Mutating a minibinder against bacterial methionine–tRNA ligase

The starting design is a small helical binder of 67 residues, modelled against a bacterial methionine–tRNA ligase sequence that may be a single domain of the enzyme.

Target sequence: MGSTDADGALLDFERVDVRVGTVARCEAFPEGRYSTHVLWIDLGAELGRMKSLARLVHYGDPSALVGRQVLCLVGLEPRQIGSHTSQVLTLAVPDANGDAVLVVPDPNAAGGDVPAGGRLF

Starting design: GPDSEAEYPHSDIFEFIKADPELMAVLEKNGLAETDDPTKAVSTVYQYYDENGSLEELDKAVDEALQ

Predicted starting complex, target first:
């Protein structure tokens, strides 16, 4: 169901709901066959705290992620990964080996953190 | 892909639960016999098996049914 206008890509982009969240808690997930981390992410007052499982091989110290901001795709049907419900997808881009590098707000532009729950535009 | 970890939508696991008398019994015991909420059903069953030390068995059964 694309746009009735000529610019379908922009309308499709506007339908995708990506938000900034702040990592409130992070734990290693050693029993995971692929995912390496469980993240609890504060996504602002509307969405609250949500869980995401991700493969983050460069981020070996989970505690170092606490307090950092990330981008999350929201609005997904929850998925079960072991004992965990994964609610949102933590966004990353691949490095040269295909391993995840987290997508984050530019820390230099805002002089620090941005409001949690802000929508990607 | 086929070498990633098993991750299944709650709606798919819920259909498996509804087809399995033992898993449905867990829902019935928890007042959820008539639920139409996949996440509530799946979370209740997973919590029950986790609390009883049987989560690995549940994970295997779900993998076998859904993969």
């Amino acid at each position: 169901m694309g746009s009735t206008d000529a610019d379908g890509a922009l309308l499709d982009f506007e339908r995708v709901d990506v938000r900034v969240g702040t990592v409130a808690r992070c734990e290693a997930f050693p029993e995971g066959r692929y995912s390496t981390h469980v993240l609890w992410i504060d996504l602002g007052a509307e969405l609250g705290r949500m869980k995401s499982l991700a493969r983050l091989v460069h981020y070996g110290d989970p505690s170092a992620l606490v307090g950092r901001q990330v981008l999350c795709l929201v609005g997904l049907e929850p998925r079960q990964i072991g004992s965990h419900t994964s609610q949102v997808l933590t966004l990353a881009v691949p490095d040269a080996n295909g391993d995840a590098v987290l997508v984050v707000p530019d820390p230099n532009a805002a002089g620090g953190d941005v409001p949690a729950g802000g929508r990607l535009f | 892909g086929p070498d990633s970890e098993a991750e299944y939508p709650h709606s798919d696991i819920f259909e498996f639960i509804k087809a399995d008398p033992e898993l449905m019994a867990v829902l019935e015991k928890n007042g959820l016999a008539e639920t139409d909420d996949p996440t509530k059903a799946v979370s209740t069953v997973y919590q029950y098996y986790d609390e009883n030390g049987s989560l690995e068995e549940l994970d295997k059964a779900v993998d076998e049914a859904l993969q």

The binder's N-terminal loop and the start of helix 1 lie along target residues E77 to I81, where binder Y8 and H10 make backbone hydrogen bonds with Q80 and P78, respectively. Binder I13, V42 and Y46 gather around target Q80, and L55 meets target S83. Binder E5 and D63 reach a second target loop, R33 to S35. All structures and effects on binding come from a prediction model and are plausible estimates, not measurements.

Substitutions are always in the binder, and each mutant is compared with the parent sequence, meaning the best design so far.

The mutant E7D/Y8N ranks far worse than the starting design. In this loop, E7 rests against target I81 and Y8 pairs with the backbone of target Q80, but the mutant cannot be placed reliably. Asparagine can make the same backbone bond, so the smaller side chains may support the loop less well. Their effects cannot be separated.

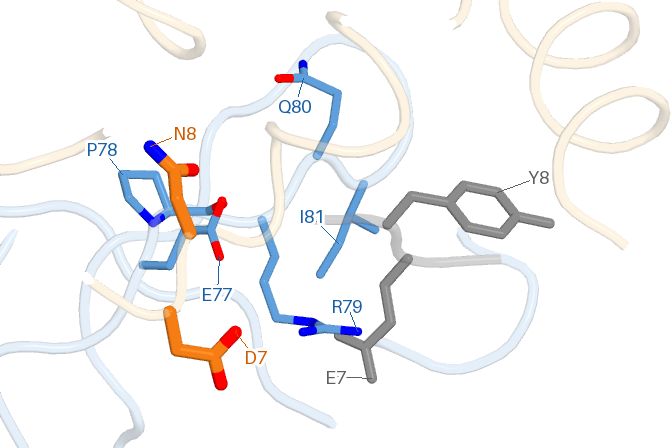
E7D/Y8N overlaid on the parent's pose beside target E77 to I81, with old side chains gray, new ones orange and target residues blue, as in all close-ups. In every panel, a dashed line is a polar contact in that particular model; the discussion ignores those that don't recur across predictions.

H10N/E34D/D63E scores about level with the parent sequence, which stays. N10 keeps the backbone pairing with target P78 and hydrogen bonds to the backbone of Q80, but lacks histidine's contact with T85. Binder position 34 stays off the interface, while E63 loses the salt bridge to target R33. Binder Y8 and I13 also release target Q80, and L55 gains G82. A small polar residue seems tolerable at position 10, at least in this combination.

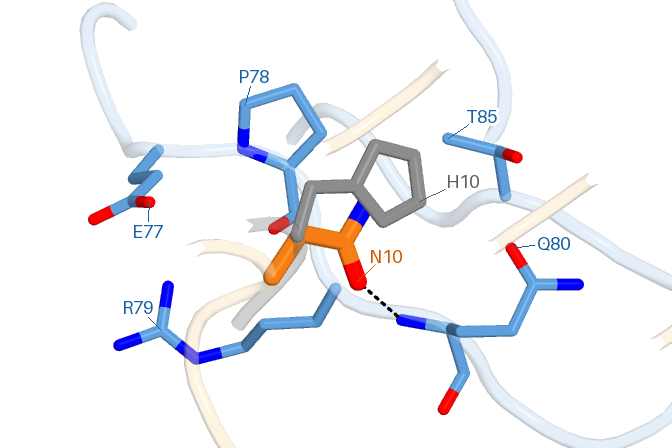
H10N with target E77 to Q80 and T85.

S4D/V42Q is predicted to destabilize the complex severely, and no reliable pose emerges. In the parent, loop residue S4 only grazes target Y34, whereas V42 in helix 3 sits against target Q80. A longer, polar glutamine may fit poorly there, though the new charge at position 4 could also matter.

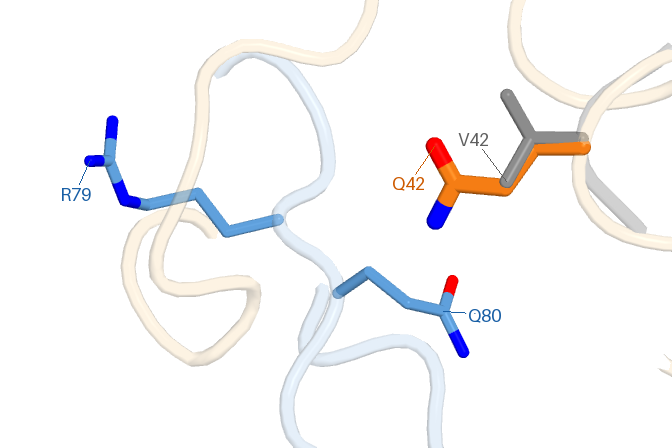
V42Q overlaid on the parent's pose, near target R79 and Q80.

With E7V, predicted affinity increases. The glutamate touches target I81, while valine touches both I81 and R79. A compact, branched hydrocarbon plausibly suits the isoleucine and the nonpolar stem of the arginine better than a charged group does. Nearby, binder S4 settles against target Y34 and E5 loses some contact with S35. E7V enters the parent sequence.

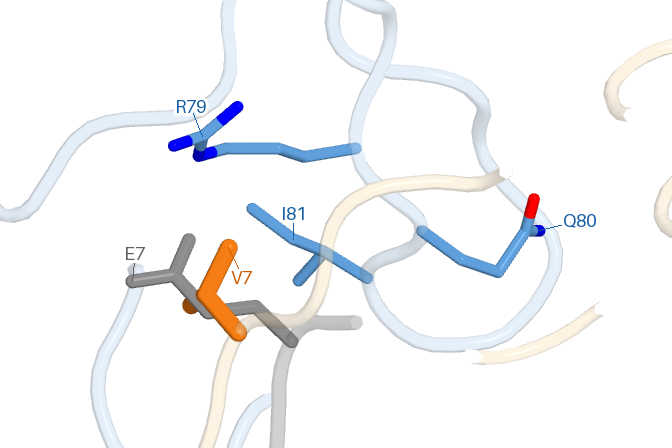
E7V with target R79, Q80 and I81.

L55G ranks far below this parent. The leucine in helix 4 covers target G82 and S83, and with glycine the model finds no dependable arrangement of the complex. Glycine removes that nonpolar cover and also favors helices poorly, so both the contact and the binder's fold may suffer.

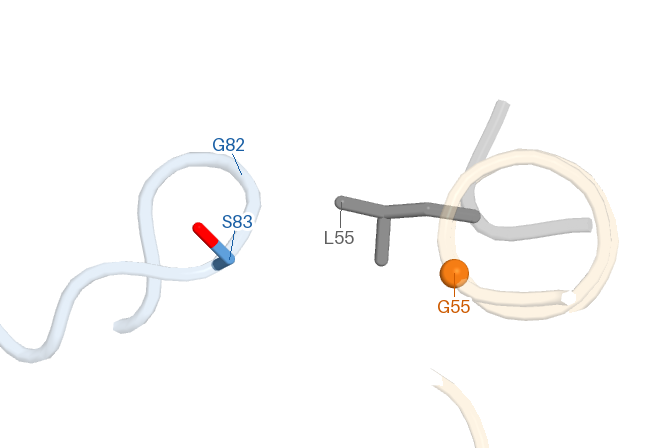
L55G with target G82 and S83.

D59E is predicted to improve binding and is carried forward. Either acid at this helix 4 position only brushes target G82, and binder S4 loses its contact with target Y34, so the contacts do not explain the gain. Glutamate's longer reach or greater preference for helices might contribute.

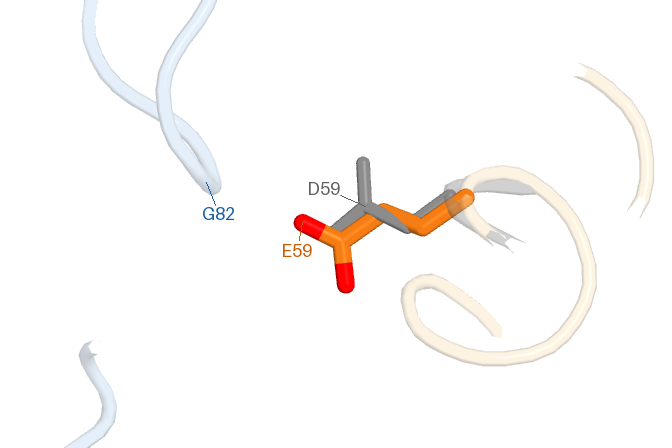
D59E with target G82.

Predicted affinity decreases with D50E. The aspartate in helix 3 hardly reaches target S83, while glutamate forms a hydrogen bond to it. Meanwhile, binder L55 loses its contact with target G82. An exposed hydrogen bond competes with water and may be worth less than the packing that is lost.

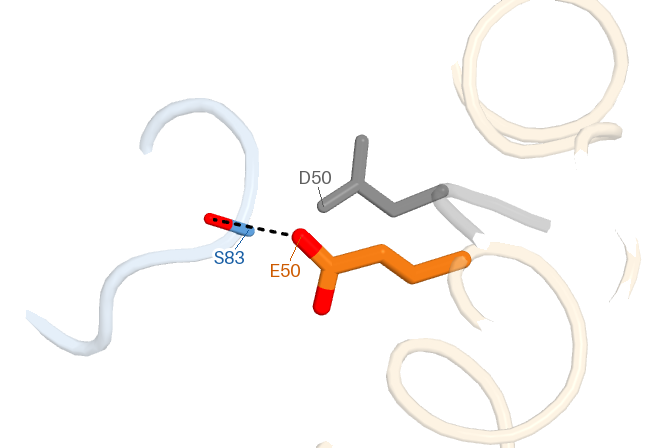
D50E with target S83.

H10Y scores far below the parent sequence and yields no trustworthy pose. Histidine at the start of helix 1 fits among target P78, R79, Q80 and T85 and hydrogen bonds to Q80. Since the smaller asparagine is tolerated in an earlier mutant, tyrosine is probably too bulky or misplaces its polar group.

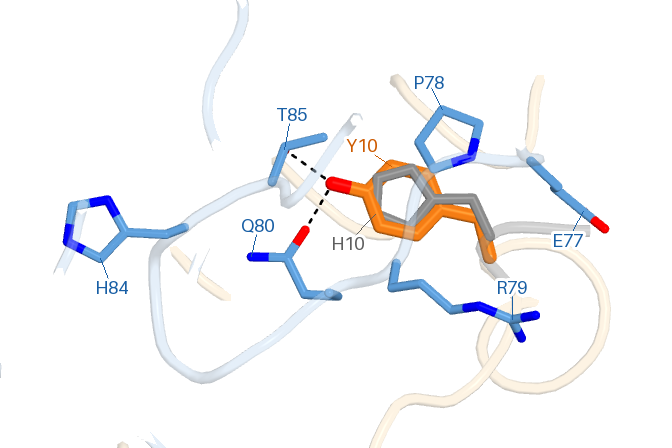
H10Y with target E77 to Q80, H84 and T85.

E59Q is predicted to impair binding greatly. Glutamine, like glutamate, makes only glancing contact with target G82, so the interface offers no clear cause. The two are nearly the same size, which suggests that the negative charge matters, perhaps at longer range or within the binder.

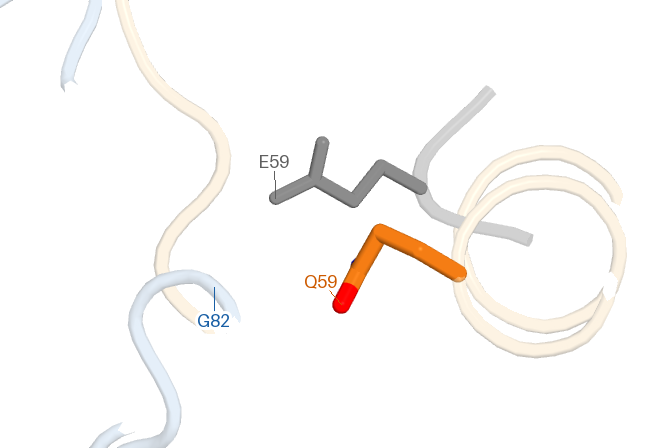
E59Q with target G82.

V7E/P9S ranks worse than the parent. The restored glutamate still touches target I81, but trades valine's packing against R79 for a hydrogen bond involving the backbone. Serine, like proline, lies against target E77. The result agrees with the earlier preference for valine at position 7, although the loss of proline's rigidity may contribute.

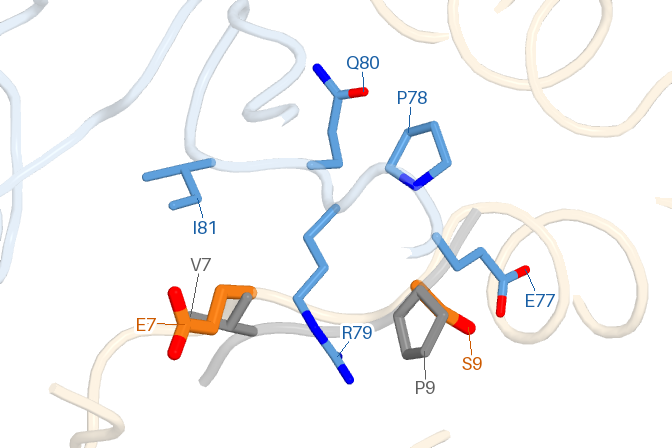
V7E/P9S with target E77 to I81.

E5D is predicted to destabilize the complex. In the current parent, E5 simply leans on target Y34. Aspartate keeps that contact, adds target I81, and hydrogen bonds to S35 and to the backbone of Y34 and S35. These additions do not explain the decline, and they show that more contacts need not mean a better design.

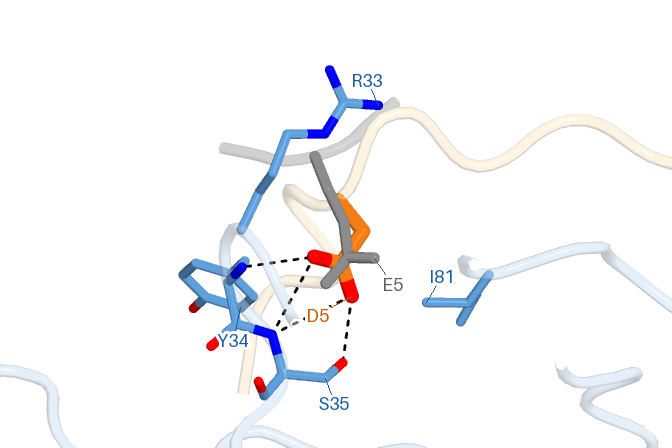
E5D with target R33, Y34, S35 and I81.

P9L/D50F scores above the parent sequence and replaces it. Leucine keeps proline's contact with target E77 and extends to R79, while phenylalanine lies against S83, which aspartate scarcely reaches. Binder E5 also gains a hydrogen bond to the backbone of target R33. Both substitutions add nonpolar surface, a plausible source of the gain, but neither is tested alone.

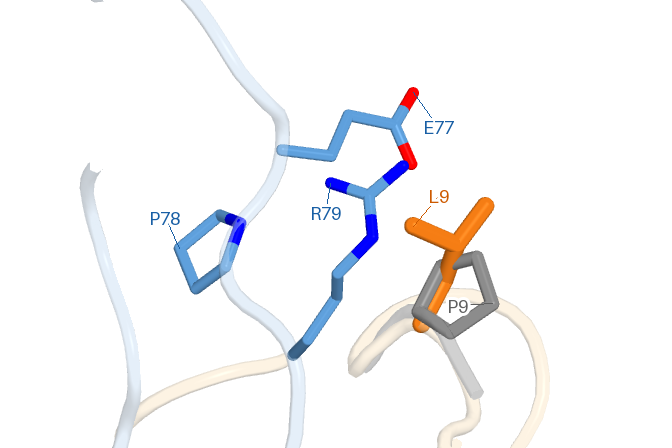
P9L with target E77, P78 and R79.

For P2K/D3Y/E5L, predicted affinity decreases sharply, and the binder has no well-defined placement. In the parent, P2 and D3 merely skim the target loop around R33, but E5 hydrogen bonds to the backbone of R33, Y34 and S35. A leucine side chain cannot make such bonds. That is one possible cause among the simultaneous changes.

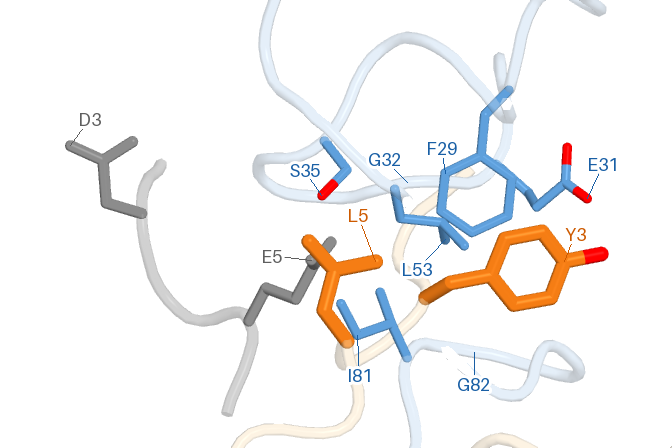
E5L and D3Y overlaid on the parent's pose, with target F29, E31, G32, S35, L53, I81 and G82.

D3Y/E5D/E56D is predicted to stabilize the complex and becomes the parent sequence. The N-terminal contacts rearrange. Y3 lies against target R79 and I81, while D5 gives up the glutamate's hydrogen bonds and has no lasting contact. Binder P2 reaches target L89, S4 meets Y34, and D56 in helix 4 comes just within reach of R33, where E56 has no stable partner.

An aromatic ring suits the arginine stem and isoleucine, and may make up for the lost bonds. Yet D3Y and E5D each appear in an earlier mutant that ranks worse, so their value seems to depend on context.

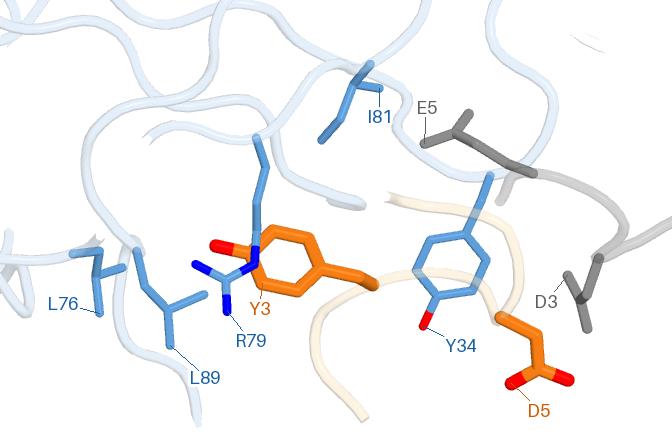
E5D and D3Y, with the earlier binder overlaid on the new pose, near target Y34, L76, R79, I81 and L89.

G1F/F50Y ranks far worse than the new parent. F1 loses the backbone-mediated hydrogen bond between G1 and target Y34, while Y50 still meets S83. Binder P2 leaves target L89, and Y3 moves from R79 and I81 to Y34, which D5 also contacts. A bulky first residue may displace the loop, though an effect of the added hydroxyl at position 50 cannot be excluded.

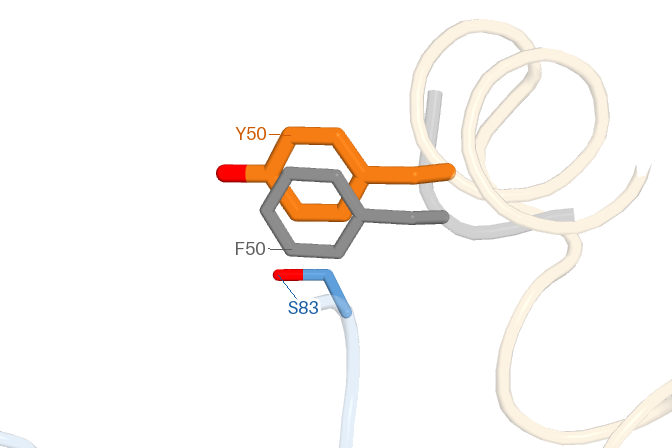
F50Y with target S83.

I13V/Y46V is predicted to weaken binding substantially. The shorter V13 in helix 1 no longer reaches target Q80, while V46 in helix 3 keeps Q80 and adds S83. Binder P2 and Y3 again lose their contacts with target L89, R79 and I81, as D5 engages R33 and Y34. Shrinking the side chains around Q80 may loosen the fit enough to disturb the loop as well.

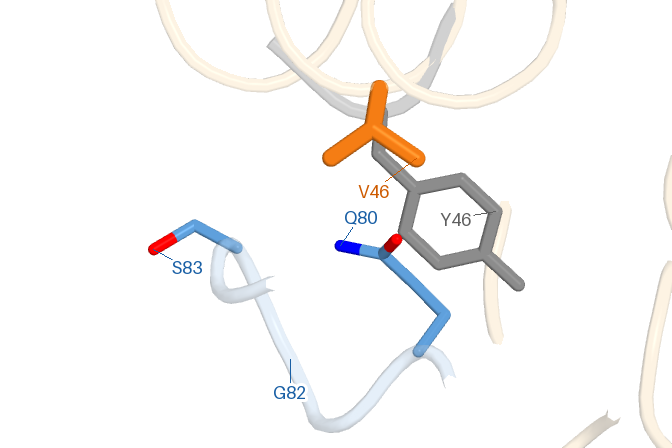
Y46V with target Q80, G82 and S83.

Y8Q/H10F scores far below the parent, with no convincing pose. It alters both residues that pair with the target backbone at Q80 and P78. Phenylalanine cannot make histidine's side-chain hydrogen bond, and the result echoes H10Y. Replacing Y8 may also matter, but that change is never isolated.

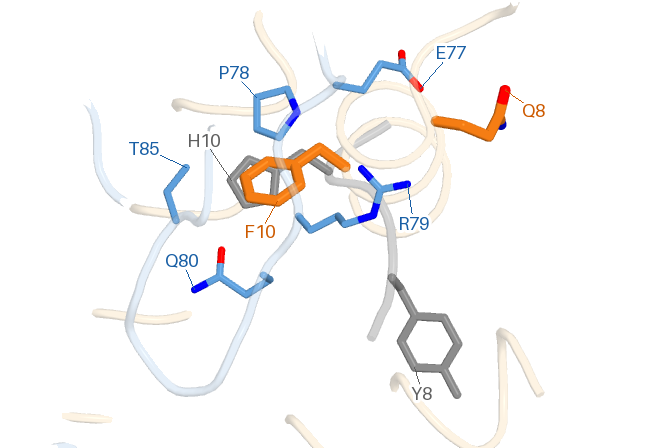
H10F and Y8Q overlaid on the parent's pose, with target E77 to Q80 and T85.

The best design overall carries D3Y/E5D/E7V/P9L/D50F/E56D/D59E. It ranks far better than the starting design, and its interface is predicted with confidence.

Final design: GPYSDAVYLHSDIFEFIKADPELMAVLEKNGLAETDDPTKAVSTVYQYYFENGSLDELEKAVDEALQ

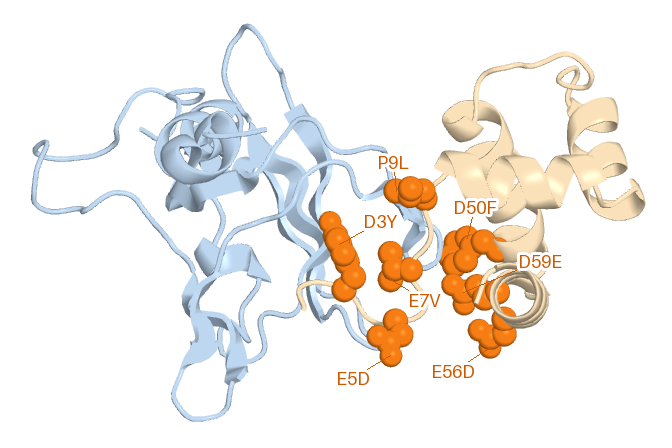
The final complex, with the target pale blue, the binder pale orange and the side chains that differ from the start as orange spheres.

The predictions favor a binder built around the target's P78 to I81 segment. Binder positions 8 and 10 supply backbone pairing, with tyrosine retained at 8 and a modestly sized polar residue, preferably left as histidine, at 10. Binder I13, V42 and Y46 surround target Q80, and S43 hydrogen bonds to target T85.

Around this center, the predictions favor nonpolar or aromatic side chains: binder V7 and Y3 against target R79 and I81, L9 against E77 and R79, and F50 and L55 over the G82–S83 loop. Of the gains among these, only valine at 7 is established alone. Binder G1, P2 and S4 hold the edge at target Y34 and L89, and position 59 does best as glutamate despite little direct contact.

The changes to avoid are tyrosine or phenylalanine at binder position 10, glycine at 55 and glutamine at 59. Combined mutants also caution against replacing Y8, shrinking or adding polarity to the side chains around target Q80, and enlarging the first residue. Extra hydrogen bonds at the rim do not by themselves improve predicted binding.